# Fitting a minibinder to a Photorhabdus plasmid stabilization protein

A tyrosine sat at the heart of this site, projecting from a target helix into a cluster of nonpolar binder side chains. The target was a plasmid stabilization system protein from Photorhabdus, possibly a single domain of it, and the binder had 63 residues, with three helices and a short strand. All structures and outcomes here were predicted by computer, and none was measured in an experiment.

Target sequence: MIYKVQVAETAYQTLSIIEDYKVYTMGLEAAQNLVDDLLIESSRLIGENPLAYGYSSMLLDKGIQFHQWFSKDRQFRAIYDVVGGEIQILAYASTNQDLITLLYQLLIIH

Starting binder: MKLRELLEKSKLSISEETFKRFQSIGEELTKTSGLGIVVLIPGPYDNKVSRDALEIMLDAFDN

This is the structural model for those sequences.
């Protein structure tokens, strides 16, 4: 069975937001490597077992059943949904930030 | 200002170079997974994940 992992526009936009923010603290090359690794690891691990990771408690409290994957160092997370054997990664965020905080950081930088 | 309005006012776009970098990663993952996983990074007009999912999340954070 072939699992389709779609990285939604909002997801790769949030990856770019994380990269832009991290350039200020770690430089361009390190920020790019961080984000590339997030994309690689999340897509592979979620794609291998999309039901292994639980729901986001924040979203579940609001009645929304989206899954949450954490990076190995638990500094980042990906929000995704499973729809009919298709996996849709919707957003990336740092563990300590919500999506709104990431967007504010982008607006300040640019 | 609500998040939805911020997204509409900001040009939340990705540079062509960065988009191609991410697409290249998706292609390599597809190739190395064998028959198990296809990783798709669709363009803005081919995205099948509906804007509805984003709006649900935004509404949850706004209220």
């Amino acid at each position: 069975m072939i699992y389709k992992v779609q990285v939604a526009e909002t997801a790769y936009q949030t990856l770019s937001i994380i990269e832009d923010y991290k350039v200020y603290t770690m430089g361009l090359e390190a920020a790019q490597n961080l984000v590339d690794d997030l994309l690689i690891e999340s897509s592979r691990l979620i794609g291998e077992n999309p039901l292994a990771y639980g729901y986001s408690s924040m979203l579940l409290d609001k009645g929304i059943q989206f899954h949450q994957w954490f990076s190995k160092d638990r500094q980042f997370r990906a929000i995704y949904d499973v729809v009919g054997g298709e996996i849709q990664i919707l957003a990336y965020a740092s563990t300590n930030q919500d999506l709104i905080t990431l967007l504010y950081q982008l607006l300040i930088i640019h | 200002m609500k998040l939805r309005e911020l997204l509409e006012k900001s040009k939340l776009s990705i540079s062509e170079e960065t988009f191609k970098r991410f697409q290249s990663i998706g292609e390599e993952l597809t190739k190395t997974s064998g028959l198990g996983i296809v990783v798709l990074i669709p363009g803005p007009y081919d995205n099948k994940v509906s804007r509805d999912a984003l709006e649900i999340m935004l509404d949850a954070f706004d209220n």

The binder's second helix lay against that tyrosine, target Tyr12, while its strand paired with a target strand and its first and third helices covered largely hydrophobic surfaces. Each variant was compared with its parent, the best design up to that point. All changes were made in the binder.

## The helices and the strand edge

The first variant had serine in place of Gly43, methionine in place of Leu54 and lysine in place of Phe61. Gly43 had grazed target Tyr12, Leu54 had met target Thr10, and Phe61 had covered target Met58, Leu59 and Ile100. The result was a predicted loss, and the binder could not be placed reliably. Putting a charge on a hydrophobic patch was a plausible cause, though it was not tested alone.

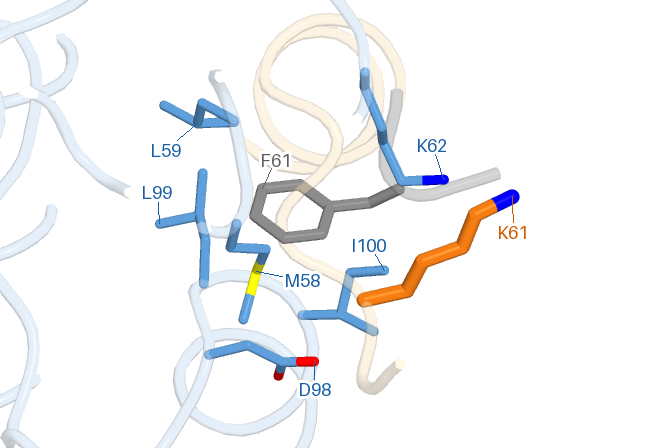
Lysine (orange) in place of Phe61 (gray), overlaid on the parent's pose, with target residues including Met58, Leu59 and Ile100 in blue. Throughout, dashed lines are the polar contacts of just the one model drawn; the discussion ignores those that don't recur across predictions.

The second helix received leucine in place of Phe19 and tryptophan in place of Phe22, while the third received arginine in place of Lys48. Both phenylalanines had touched target Tyr12, Phe22 also reaching Leu15, Val35 and Leu39; Lys48 had no lasting partner. The prediction hardly moved, and the parent stayed. Both replacements in the second helix kept the tyrosine contact, and Trp22 hydrogen-bonded to target Asp36, suggesting room for different hydrophobic shapes.

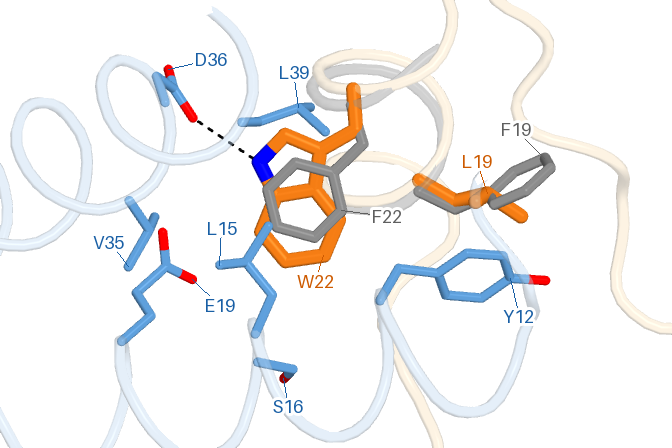
Tryptophan in place of Phe22 and leucine in place of Phe19, with target Tyr12, Leu15, Asp36 and Leu39.

Next came lysine in place of Ser13, glutamate in place of Gly36 and proline in place of Ile41. Ser13 had brushed target Gln13, and Gly36 target Ile2 and Tyr3, whereas Ile41 had rested against target Val7, Tyr12 and Leu39. This variant was expected to be a stronger binder and became the parent. On the strand, Glu36 lay against target Lys4 and formed a backbone hydrogen bond with target Val5. Lys13 reached target His110, while Pro41 only skimmed the tyrosine. Better strand pairing beside a complementary charge may have helped, but the credit belonged to the set.

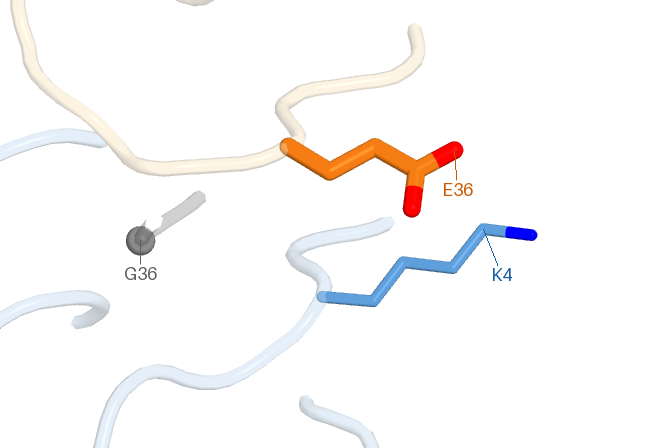
Glutamate in place of Gly36 beside target Lys4, with the earlier binder overlaid on the new pose.

Valine in place of Pro41 revisited the loop position that now just grazed target Tyr12. The two designs were level by the score, so proline remained. Valine touched the tyrosine just as lightly, which may explain the tie.

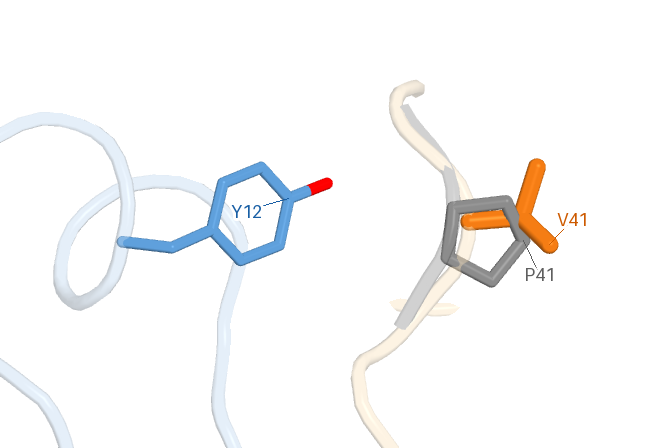
Valine in place of Pro41, beside target Tyr12.

## The loops and the third helix

Glycine in place of Asp46, in a loop, was paired with valine in place of Leu58, in the third helix. Neither original residue had held a consistent target contact. The pair was predicted to stabilize the complex and was carried forward. Gly46 lightly touched target Glu9 and Val58 target Leu107, and binder Leu12 and Leu54 gained those same partners, respectively. Removing a negative charge near Glu9 might have eased repulsion, although the two changes were not separated.

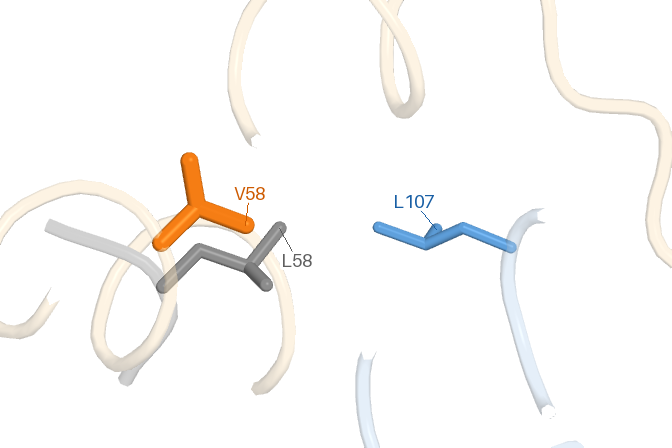
Valine in place of Leu58 near target Leu107, with the earlier binder overlaid on the new pose.

Another variant carried asparagine in place of Lys11 and serine in place of Pro42, both in loops. Lys11 had made a backbone hydrogen bond to target His110, and Pro42 had leaned on target Glu9. It was inferior by the score. Ser42 hydrogen-bonded to Glu9, but Asn11 had no stable partner, and the binder shifted, its first helix losing contacts with target Leu103 and Tyr104. Proline's rigidity may have helped hold the earlier arrangement.

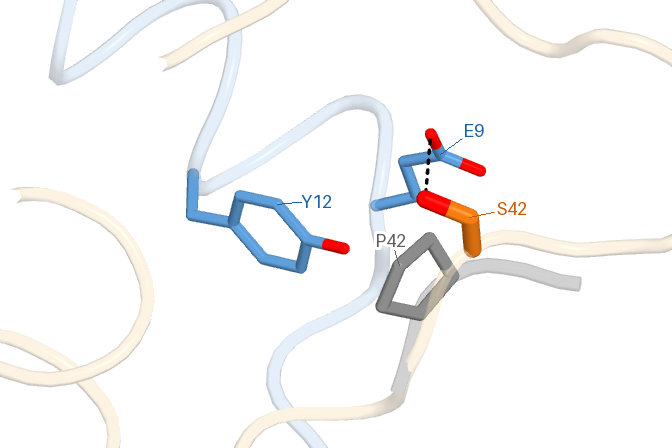
Serine in place of Pro42, with target Glu9 and Tyr12.

Phenylalanine in place of Leu12 came with isoleucine in place of Phe19; the old residues had contacted target Glu9 and Tyr12, respectively. Predicted binding was much the same, and neither was kept. Phe12 spread onto target Thr10 and Gln13 and Ile19 stayed on the tyrosine, but binder Ser10 and Lys11 lost hydrogen bonds, perhaps offsetting the extra packing.

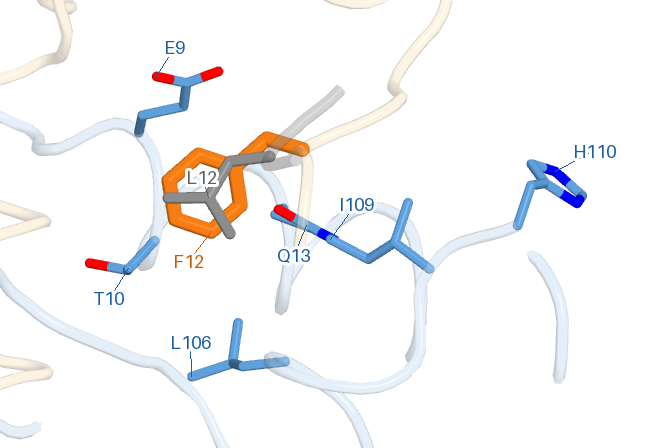
Phenylalanine in place of Leu12, with target Glu9, Thr10 and Gln13.

Near the end of the third helix, glutamate went in place of Ala60, whose methyl group had sat against target Ile64. This single change was predicted to destabilize the complex. Glu60 gave up that contact and only brushed target Lys62. A nearby opposite charge apparently did not repay the loss of a snug nonpolar fit.

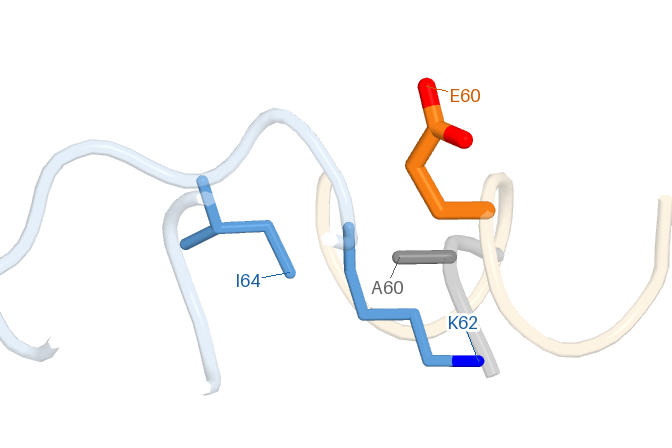
Glutamate in place of Ala60, with target Lys62 and Ile64.

Lysine in place of Leu40 was combined with tyrosine in place of Phe61. Leu40 had touched target Gln6 while its backbone bonded to target Val7 and Tyr12; Phe61 had nestled among target Leu59, Lys62, Ile100 and Leu103. The variant was expected to be a weaker binder. Lys40 preserved the backbone bonds and added a hydrogen bond to Gln6, but Tyr61 retained only Ile100. That pointed tentatively to a hydroxyl group ill suited to the oily patch.

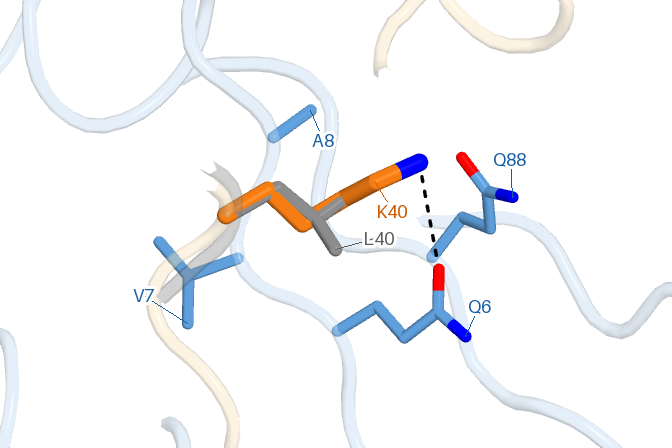
Lysine in place of Leu40, with target Gln6, Val7 and Ala8.

Aspartate in place of Glu8, valine in place of Ile14 and serine in place of Gly43 arrived together. Glu8 had lacked a regular partner, Ile14 had met target Tyr12 and Gln13, and Gly43 had skimmed target Glu9. Neither a gain nor a loss was predicted, and the parent stood. Val14 let go of Gln13 while Ser43 made a backbone hydrogen bond to Glu9, possibly an even trade.

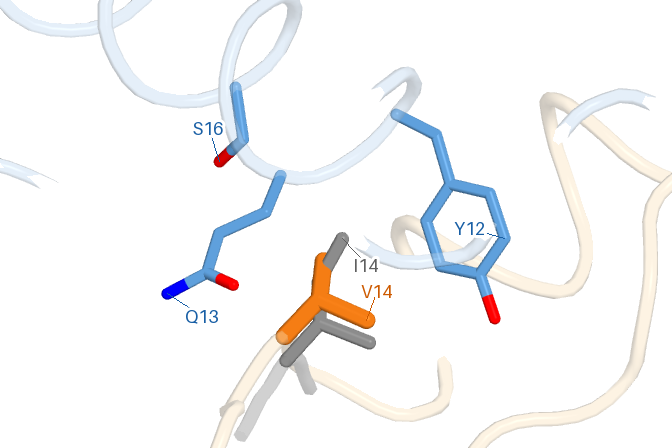
Valine in place of Ile14, with target Tyr12, Gln13 and Ser16.

## The hydrophobic faces and their borders

Alanine in place of Leu6 and isoleucine in place of Leu54 altered the first and third helices. Leu6 had covered target Tyr104, Leu107 and Ile108, and Leu54 had bridged target Thr10 and Leu107. A predicted loss followed. Both new residues kept the same partners, so those contacts did not explain it, though alanine would bury less surface and branched isoleucine suits helices less well than leucine.

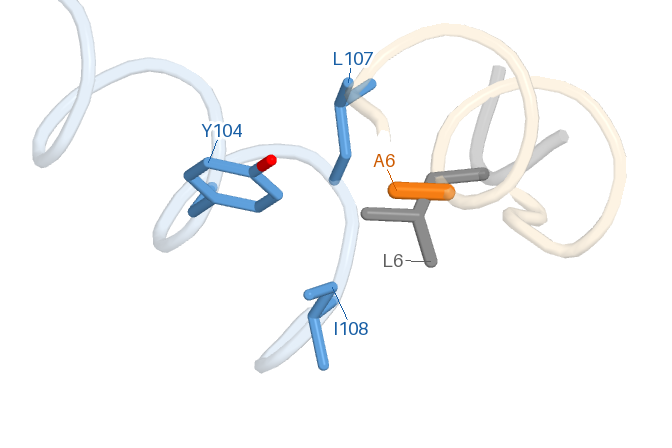
Alanine in place of Leu6, with target Tyr104, Leu107 and Ile108.

The loop after the strand took valine in place of Leu40 and lysine in place of Gly43. Leu40 had engaged target Gln6, Val7 and Tyr12, with Gly43 just reaching target Glu9. By the score, this variant was inferior. Local contacts survived, but distant binder Phe61 lost target Ile100, and the cause remained unclear.

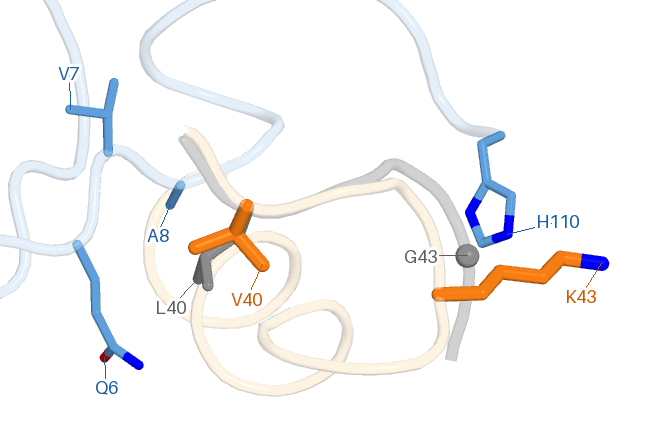
Valine in place of Leu40 and lysine in place of Gly43, with target Gln6, Val7, Ala8 and His110.

Valine in place of Ile25 shortened a side chain of the second helix that had rested on target Asp36, Leu39 and Ile40. The variant was expected to bind about as well and was not adopted. Valine reached the same residues, so the missing carbon seemed dispensable.

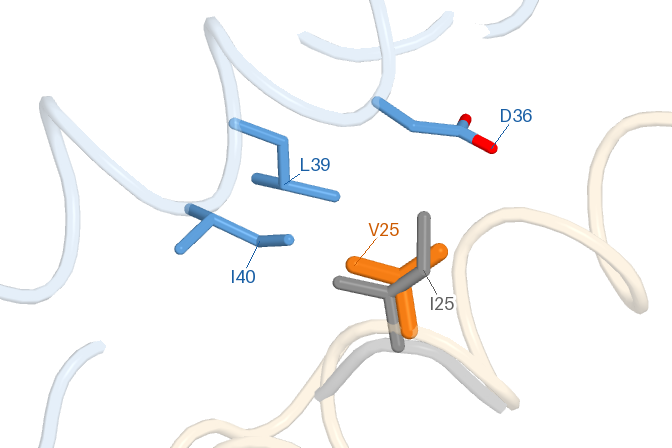
Valine in place of Ile25, with target Asp36, Leu39 and Ile40.

Lysine in place of Leu40 and serine in place of Gly43 then returned, alongside serine in place of Phe61. The two loop residues had lain along target Gln6, Val7, Glu9 and Tyr12, and Phe61 had filled the patch around target Leu59 and Ile100. The combination was predicted to destabilize the complex. Lys40 kept the backbone bonds, yet the binder moved and Ser61 ended up against target Tyr21. Since Ser43 had been tolerated in another combination, losing the aromatic anchor was a likelier cause, though Lys40 could have contributed.

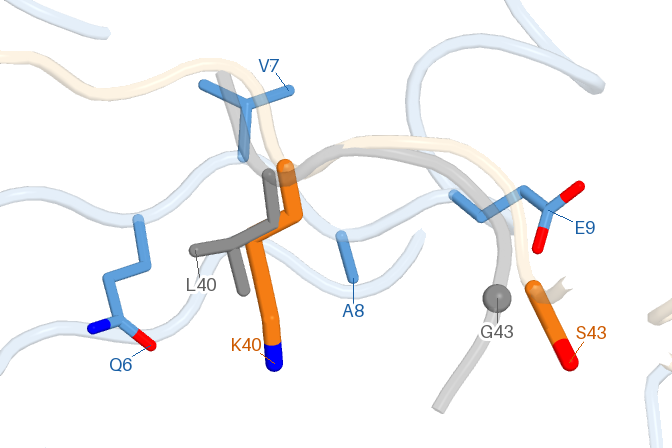
Lysine in place of Leu40 and serine in place of Gly43, with target Gln6, Val7, Ala8 and Glu9.

In the third helix, arginine was put in place of Ala53, which had touched target Leu90. The outcome was a predicted loss. Arg53 nevertheless contacted target Phe66 and Leu90, formed a salt bridge with target Asp81 and hydrogen-bonded to target Gln88. The cost of stripping water from its charge, together with contacts lost elsewhere, may have outweighed these additions.

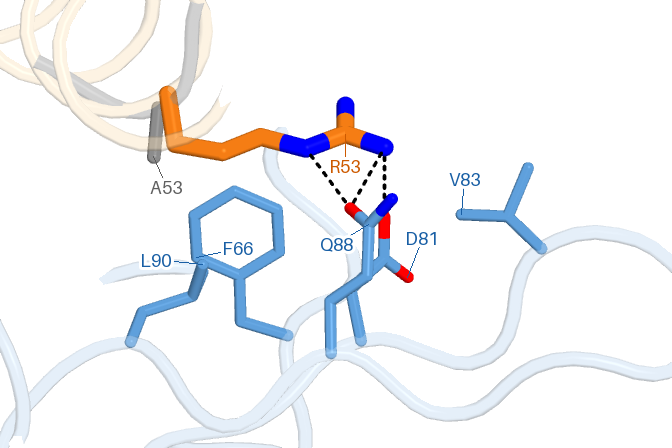
Arginine in place of Ala53, with target Phe66, Asp81, Gln88 and Leu90.

Just before the strand came methionine in place of Leu35, a neighbor of target Arg44 and Gly47. The score was essentially unchanged, and leucine stayed. Methionine also reached target Glu48, but touching that polar residue apparently added little.

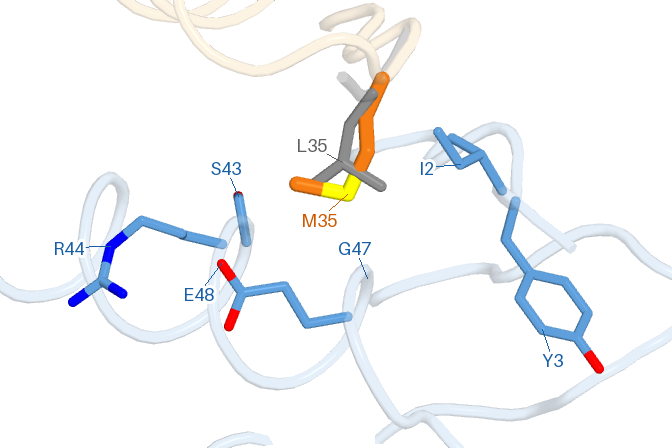
Methionine in place of Leu35, with target Arg44, Gly47 and Glu48.

Methionine in place of Ile25 accompanied phenylalanine in place of Leu54. Ile25 had met target Asp36, Leu39 and Ile40, and Leu54 target Thr10 and Leu107. A weaker binder was expected from this pair. Met25 kept the same partners, while Phe54 exchanged Leu107 for target Leu103 and Leu106. The binder loop from Ser10 to Leu12 lost contacts, hinting that the ring crowded it.

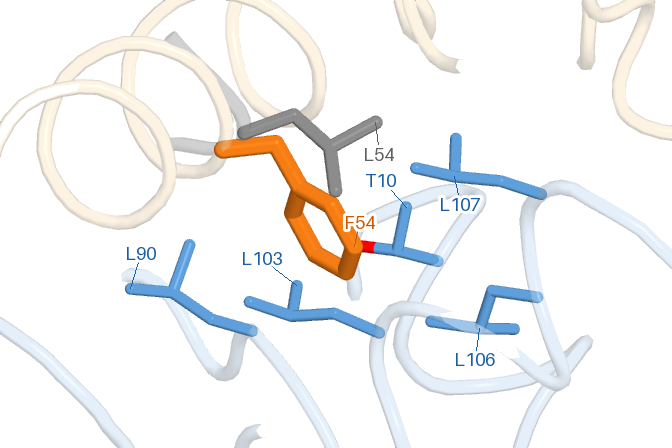
Phenylalanine in place of Leu54, with target Thr10, Leu103, Leu106 and Leu107.

On the first helix, phenylalanine in place of Leu7 enlarged a residue lying against target Leu107. The change was predicted to be neutral and was left behind. The ring found no additional partner, so its bulk probably went unused.

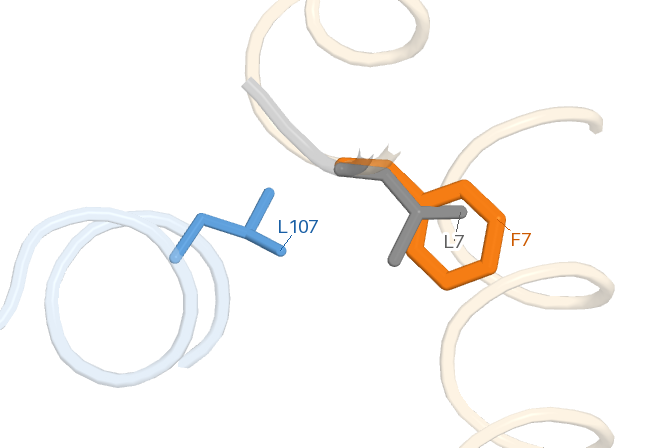
Phenylalanine in place of Leu7, beside target Leu107.

Phenylalanine in place of Ala53 put a ring where a methyl group had met target Leu90. This was a predicted gain, and the change was kept. Phe53 settled among target Thr10, Phe66, Leu90 and Ala91, while binder Ala60 and Phe61 added contacts with target Lys62 and Met58, respectively. Read beside the arginine variant, this suggested an underfilled pocket that favored uncharged bulk.

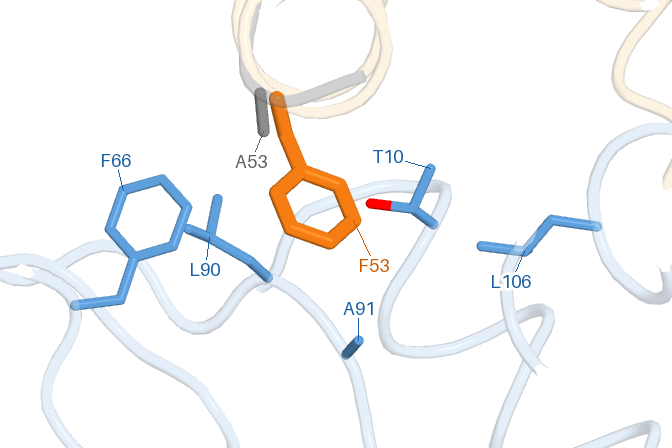
Phenylalanine in place of Ala53, with target Thr10, Phe66, Leu90 and Ala91.

## The whole interface

That variant was the best overall, far superior to the starting design by the score. It carried Lys13, Glu36, Pro41, Gly46, Phe53 and Val58.

Final binder: MKLRELLEKSKLKISEETFKRFQSIGEELTKTSGLEIVVLPPGPYGNKVSRDFLEIMVDAFDN

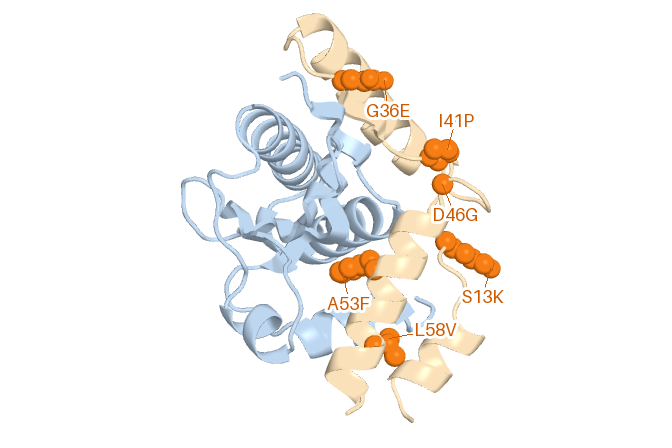
The final complex, with the target in pale blue, the binder in pale orange and side chains that differ from the start as orange spheres.

The predictions favored a paired strand flanked by hydrophobic packing. Binder Glu36, Val38 and Leu40 supplied backbone hydrogen bonds to target Val5 and Val7. Binder positions 14, 19 and 22 surrounded target Tyr12 and, like position 25, accepted other nonpolar side chains. Binder Arg21 paired with target Glu19 and Asp36, although it was never varied.

On the third helix, the preferred pattern was a large nonpolar ring at 53, leucine at 54, a small nonpolar residue at 60 and phenylalanine at 61. Elsewhere the predictions favored leucines at binder positions 6 and 40, proline at 42 and glycine at 46. Of these preferences, only those at 53 and 60 rested on single changes. The predictions argued against arginine at 53, glutamate at 60 and, less directly, polar replacements for Phe61, even when a variant offered new hydrogen bonds in return.